Substitutions in a minibinder against an MqsR family toxin

The target is a type II toxin-antitoxin system MqsR family toxin from Gammaproteobacteria.

Target sequence: MVNPDSSVEQTRDVPAYALERICELARNGKVIYGGRRVELDIQENFQMSQEEVCQCIASLDPSHFRHSKLYPGRPKWMDVYCRAWAVDGQTHDLYIKLMLGQNVMTVTLCSFHWQR

Starting binder sequence: QEVLFNLFSEEQAEEFIREAAKKASPGAILANMYYKNGVYVFLYVAKGERREIRLKSKEDADRLYDYYIAYEMGDLTAEEVLRKIREVKRRNQ

All structures and outcomes here come from computational prediction, not from experiment.

Trial 1 makes the substitution V3P in the binder's N-terminal loop, where V3 rests against target L40. Is the variant predicted to be better than the parent sequence, worse, or tied?

Result: Tied, so the parent sequence stays. P3 only grazes target E39, which suggests that the valine's contact contributes little.

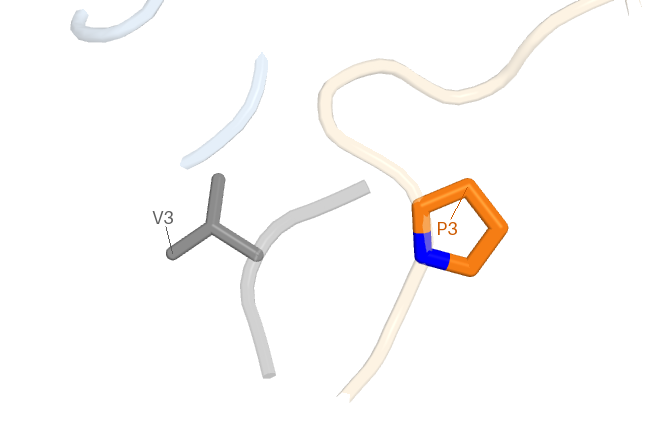
V3P, with the old binder laid onto the new pose and no target residue near enough to draw; close-ups show old side chains in gray, new ones in orange and target residues in blue. Dashes in these pictures mark polar contacts in a single prediction; some don't hold up in repeat predictions, and the text doesn't count them.

Trial 2 makes A24V at a binder loop position that just reaches target M105. True or false: the variant and the parent sequence are predicted to bind about equally?

Result: True, and the substitution is not kept. The larger valine leans on target N103, but contacts elsewhere are both gained and lost, perhaps cancelling out.

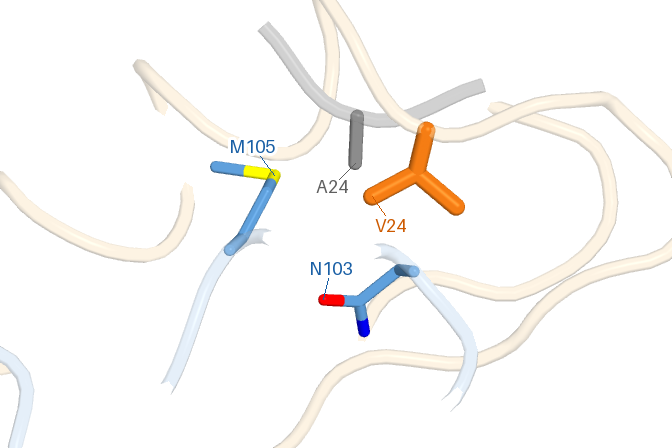
A24V with target N103 and M105.

Trial 3 makes Y65R in binder helix 2. The tyrosine hydrogen-bonds to the backbone of target Y33 and lies against target G35. Is the prediction a gain, a loss or no change?

Result: Essentially no change, and Y65 stays. The arginine finds no lasting partner on the target, so the tyrosine's contacts appear dispensable.

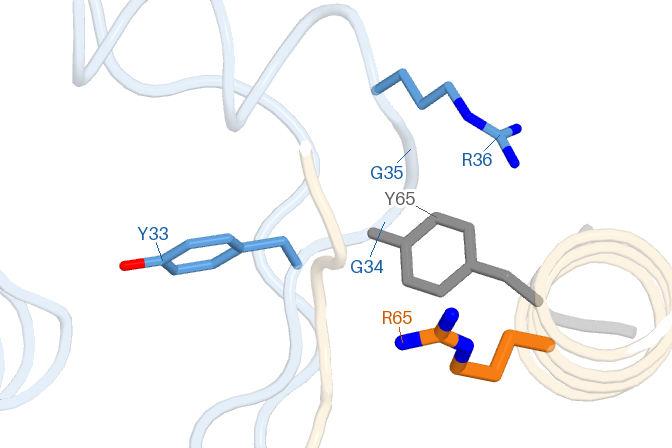
Y65R with target Y33, G34, G35 and R36.

Trial 4 combines V3Y, K23M and D62Y. Binder V3 touches target L40, K23 in helix 1 touches target M105, and D62 in helix 2 holds target R36 through packing, a salt bridge and a backbone hydrogen bond. Does predicted binding survive intact?

Result: Yes, at about the same level, and the parent sequence stays. Y3 brushes target R36 and E39, M23 still meets target M105, and Y62 loses its hold. The D62 salt bridge seems expendable, unless the other substitutions compensate.

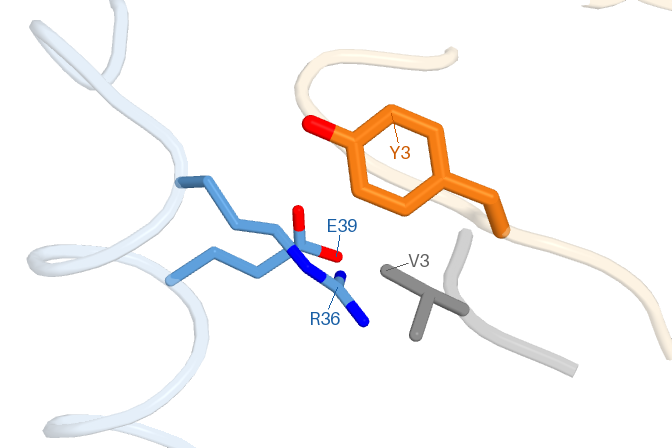
V3Y with target R36 and E39, the old binder laid onto the new pose.

Trial 5 combines D66E and E72K in helix 2 with D75L in the following loop. Binder D66 and D75 form salt bridges with target R36 and R74 respectively, while E72 hydrogen-bonds with target K76 and Q102. Better, worse or tied in the prediction?

Result: Far worse, and the set is dropped. The binder cannot be placed reliably, so its new contacts are unknown. A more positive binder surface near target R74 and K76 may be repelled, but no substitution can be singled out.

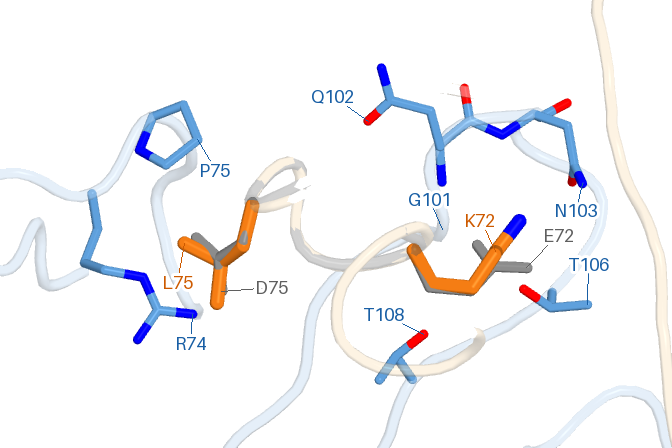
E72K and D75L laid onto the earlier pose, with target residues including R74, P75, G101 and Q102.

Trial 6 makes A28L in a binder loop, where alanine only skims target N103. The claim is that modelled binding stays about equal. True or false?

Result: False; the variant is predicted to bind better and becomes the parent sequence. The L28 backbone hydrogen-bonds to target N103 in place of binder I29, which now lies against target N103 and M105. Since the new bond uses the backbone, leucine probably helps by repositioning the loop.

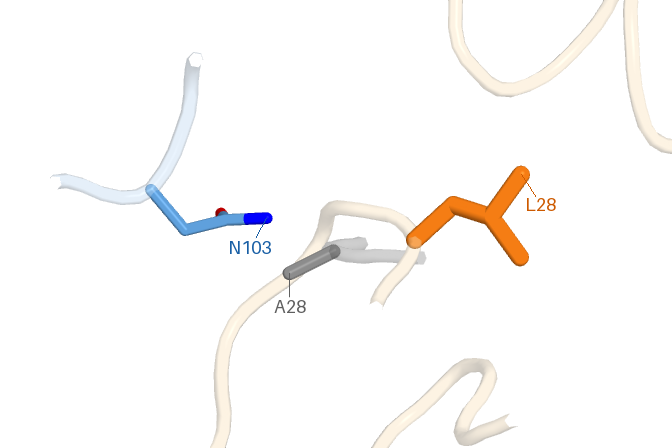
A28L with target N103.

Trial 7 combines L7F, E19M and Y71L. Binder loop residue L7 touches target I32, E19 in helix 1 forms a salt bridge with target K30, and Y71 in helix 2 lies against target Q102 and hydrogen-bonds to it and to target N103. Gain, loss or no change in computed binding?

Result: A large loss, so none is kept. F7 still meets target I32, but M19 merely grazes target M105, and L71 touches target Q102 without the hydrogen bonds. The missing polar contacts are a plausible cause, though this trial cannot separate them.

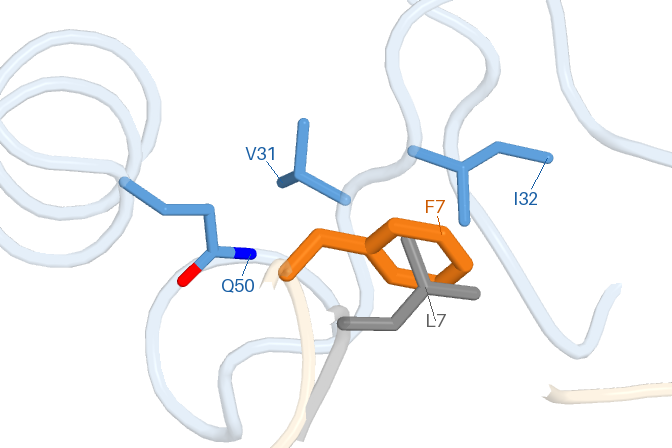
L7F with target V31, I32 and Q50.

Trial 8 combines L7M, F8K and Y71I. Binder loop residues L7 and F8 rest on target I32 and K30 respectively, and Y71 engages target Q102 and N103. Does modelled binding come through intact?

Result: No, it is predicted to weaken greatly, and the set is dropped. The binder shifts, M7 and K8 make no stable contact, and I71 keeps only the packing on target Q102. A lysine facing target K30 may be repelled, but the other substitutions could matter as much.

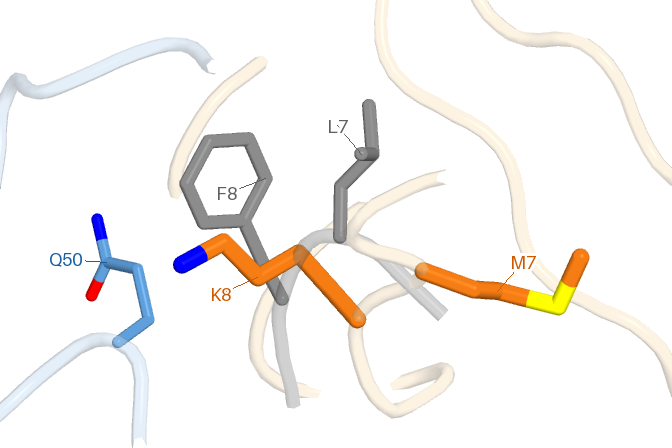
F8K and L7M with target Q50, the old binder laid onto the new pose.

Trial 9 makes S25P at a binder loop position with no lasting target contact. Which label fits the prediction: better, worse or tie?

Result: Worse by a wide margin, so S25 stays. Proline makes no lasting contact either, and small packing changes elsewhere do not readily explain the drop. Its rigid ring may distort the loop leading to binder L28 and I29.

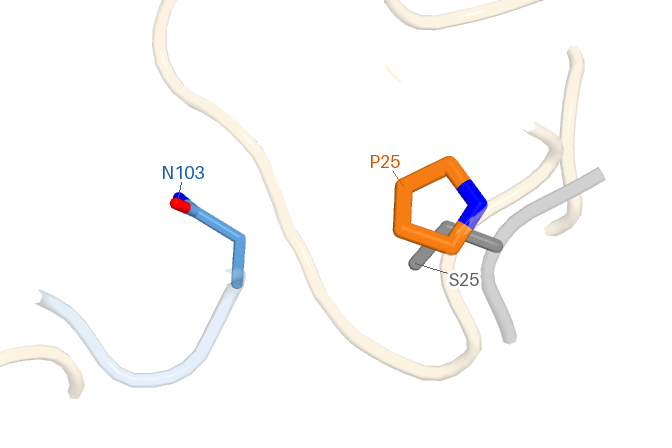
S25P with target N103.

Trial 10 makes I69N in helix 2, where isoleucine sits against target I32 and G34. True or false: predicted binding roughly matches that of the parent sequence?

Result: False; the variant is predicted to bind far worse, and I69 stays. No reliable bound arrangement emerges. Asparagine probably puts a polar amide on a patch that needs a nonpolar partner.

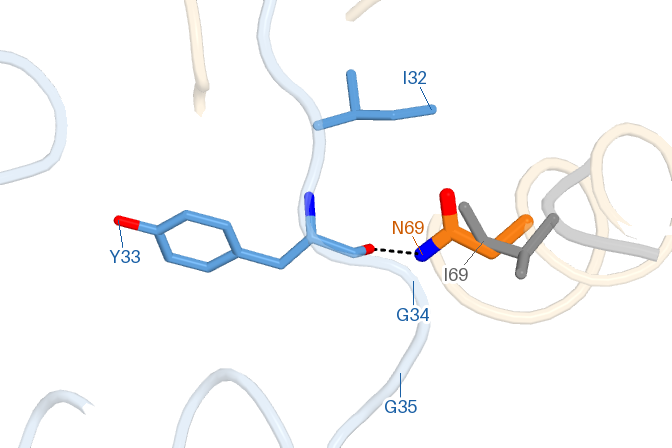
I69N with target I32, Y33, G34 and G35.

Trial 11 makes E72L in helix 2. The glutamate lies against target I32 and G101, and hydrogen-bonds with target K76 and the backbone of target Q102. Should a gain, a loss or no change be expected?

Result: A predicted gain, and E72L joins A28L in the parent sequence. Leucine nestles against target I32, G101 and T106, and its backbone bonds to that of target Q102. A nonpolar side chain likely suits this site because it fills the space without burying a charge.

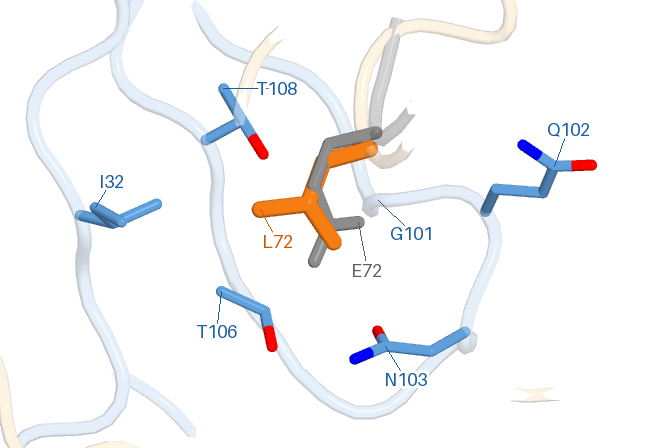
E72L with target I32, G101, Q102, N103, T106 and T108.

Trial 12 makes D75F in the loop after helix 2, where aspartate forms a salt bridge with target R74. Does computed binding hold up?

Result: Yes, it is about level, and D75 stays. The phenyl ring lies against target R74 and P75, so packing may make up for the lost charge pair.

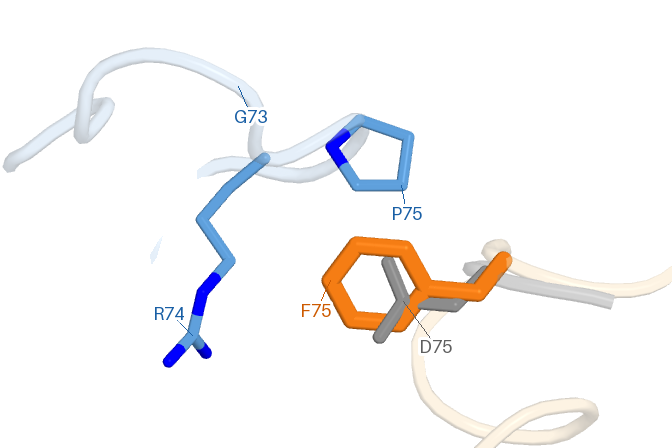
D75F with target G73, R74 and P75.

Trial 13 makes Y71L alone. This helix 2 tyrosine rests on target Q102 and N103, and its backbone hydrogen-bonds to the former. Does the variant come out better, worse or tied?

Result: Far worse in the prediction, so Y71 stays. Leucine has no stable contact, the binder shifts, and binder I29 and Y68 lose their hydrogen bonds to target N103. The large ring seems to hold the binder against this target loop, and its removal may also contribute in trials 7 and 8.

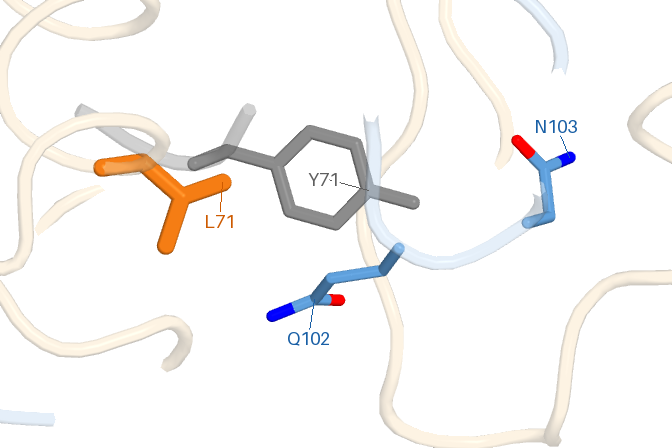
Y71L with target Q102 and N103.

Trial 14 combines F5L, Y68F and L76I. Binder loop residue F5 has no settled contact in this parent sequence, Y68 in helix 2 hydrogen-bonds to target N103, and the backbone of loop residue L76 bonds to target Q102. Is it true that modelled binding stays about the same?

Result: No; it is predicted to be much weaker, and the set is dropped. L5 brushes target R36 and E39, F68 loses contact, and I76 only skims target Q102. Lost hydrogen bonds to target Q102 and N103 may be responsible, though no substitution is isolated.

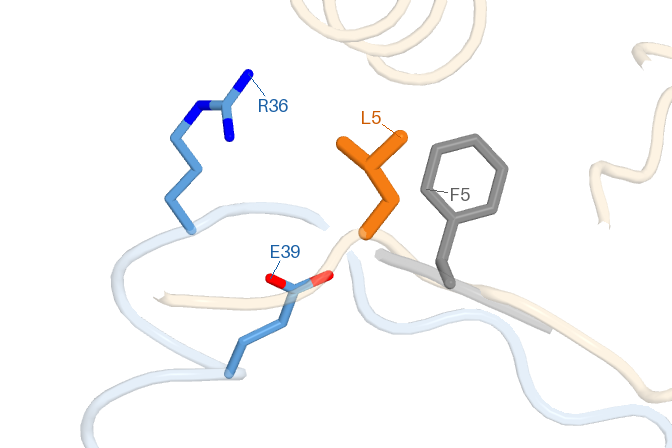
F5L with target R36 and E39, the old binder laid onto the new pose.

Trial 15 makes L72M in helix 2, where leucine touches target I32, G101 and T106 and shares a backbone hydrogen bond with target Q102. Predicted gain, loss or no change?

Result: A large loss, so L72 stays. Methionine keeps the backbone bond and touches target G101 and N103, but leaves target I32 and T106. Being nonpolar is apparently not enough, and leucine's branched shape probably fits better.

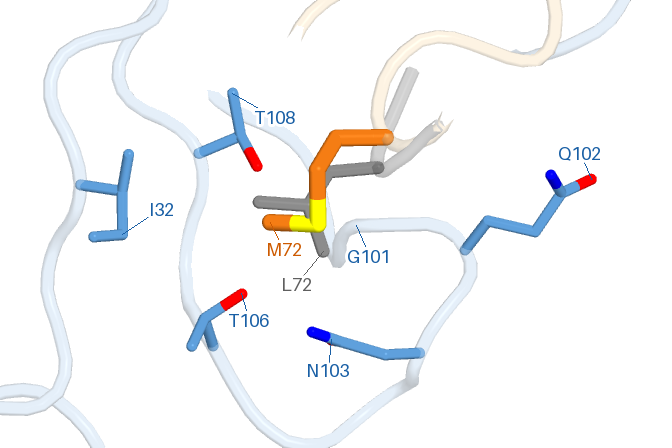
L72M with target I32, G101, Q102, N103, T106 and T108.

Trial 16 combines E2P and L4P in the binder's N-terminal loop with R50A in strand 3. None of the old residues contacts the target consistently. Does predicted binding survive intact?

Result: Yes, and it improves, so all three enter the parent sequence. P4 grazes target E39, while P2 and A50 make no lasting contact, so direct contacts do not explain the gain. The prolines may steady the loop around binder F5, but R50A could also contribute.

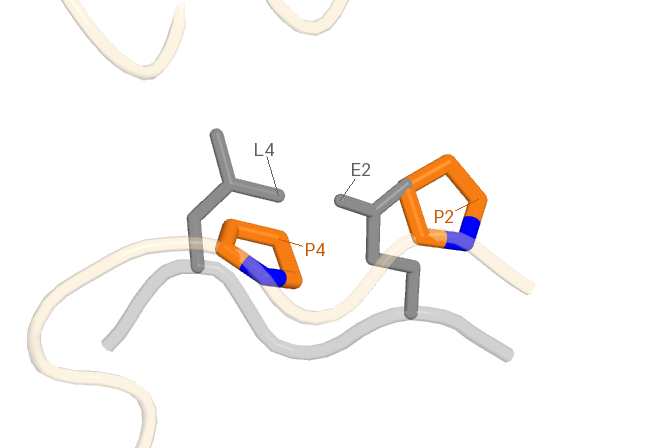
L4P and E2P, with the old binder laid onto the new pose and no target residue near enough to draw.

Trial 17 makes F5Y in that same loop, where phenylalanine now lies against target Y33, G35, R36 and E39. Is the computed outcome better, worse or a tie?

Result: Far worse, and F5 stays. Tyrosine only brushes target R36, and binder F8 loses its contact with target I32. The added hydroxyl may lack room or a bonding partner, displacing the ring.

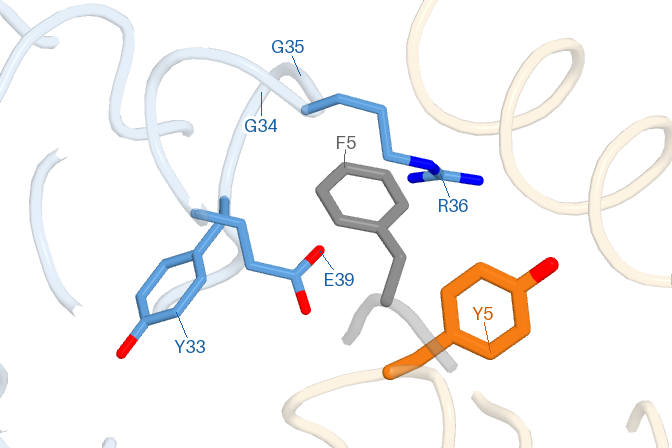
F5Y with target Y33, G34, G35, R36 and E39.

Trial 18 makes D66M in helix 2, where aspartate forms a salt bridge with target R36. True or false: the variant and the parent sequence are expected to bind about equally?

Result: False; predicted binding is far worse, and D66 stays. The variant has no dependable placement on the target. Methionine cannot pair with the arginine's charge. Trial 5 keeps that possibility with glutamate and also fares poorly, so side-chain length may matter too, although its other substitutions leave this open.

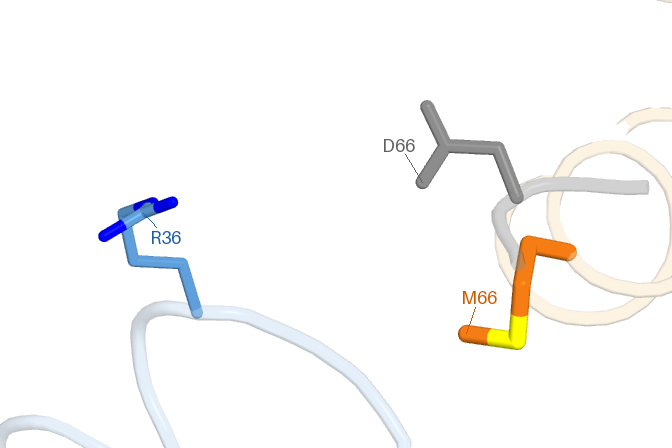
D66M with target R36.

The best design overall comes from trial 16 and carries E2P, L4P, A28L, R50A and E72L. It is predicted to bind far better than the starting design, with a confidently modelled interface.

Final binder sequence: QPVPFNLFSEEQAEEFIREAAKKASPGLILANMYYKNGVYVFLYVAKGEAREIRLKSKEDADRLYDYYIAYLMGDLTAEEVLRKIREVKRRNQ

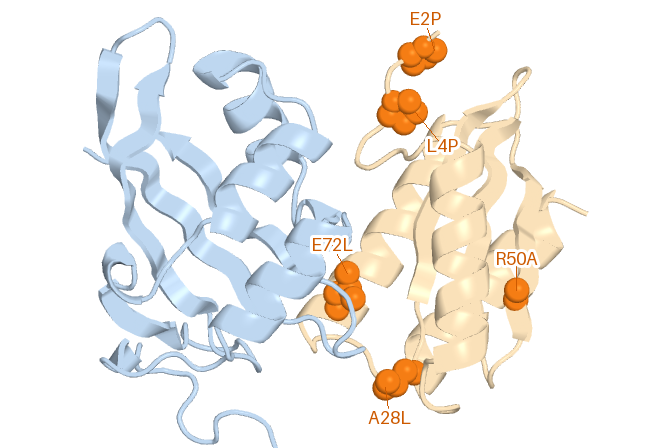
The whole final complex, with the target in pale blue, the binder in pale orange and side chains that differ from the start as orange spheres.

The predictions favor a binder whose helix 2 presents well-fitted nonpolar side chains: isoleucine at 69 against target I32 and G34, and leucine at 72 against target I32, G101 and T106. Binder M73 extends this patch to target M99 and T108, though it is never varied. Alongside, they favor aspartate at 66 facing target R36 and tyrosine at 71 on target Q102 and N103. Hydrogen bonds from binder Y68 and the backbones of binder I29, L72 and L76 hold that same target loop.

Outside the helix, the predictions favor leucine at 28, phenylalanine at 5 against target Y33, G35, R36 and E39, and P2, P4 and A50 as a group. Binder F8 and the salt bridge from E19 to target K30 are prudent to keep, although they are changed only in combinations. Binder positions 3, 23, 24, 62, 65 and 75 tolerate the substitutions tried. The changes to avoid are proline at 25, a polar amide at 69, a smaller aliphatic residue at 71, methionine at 66, a charge or methionine at 72, and a hydroxyl on the ring at 5.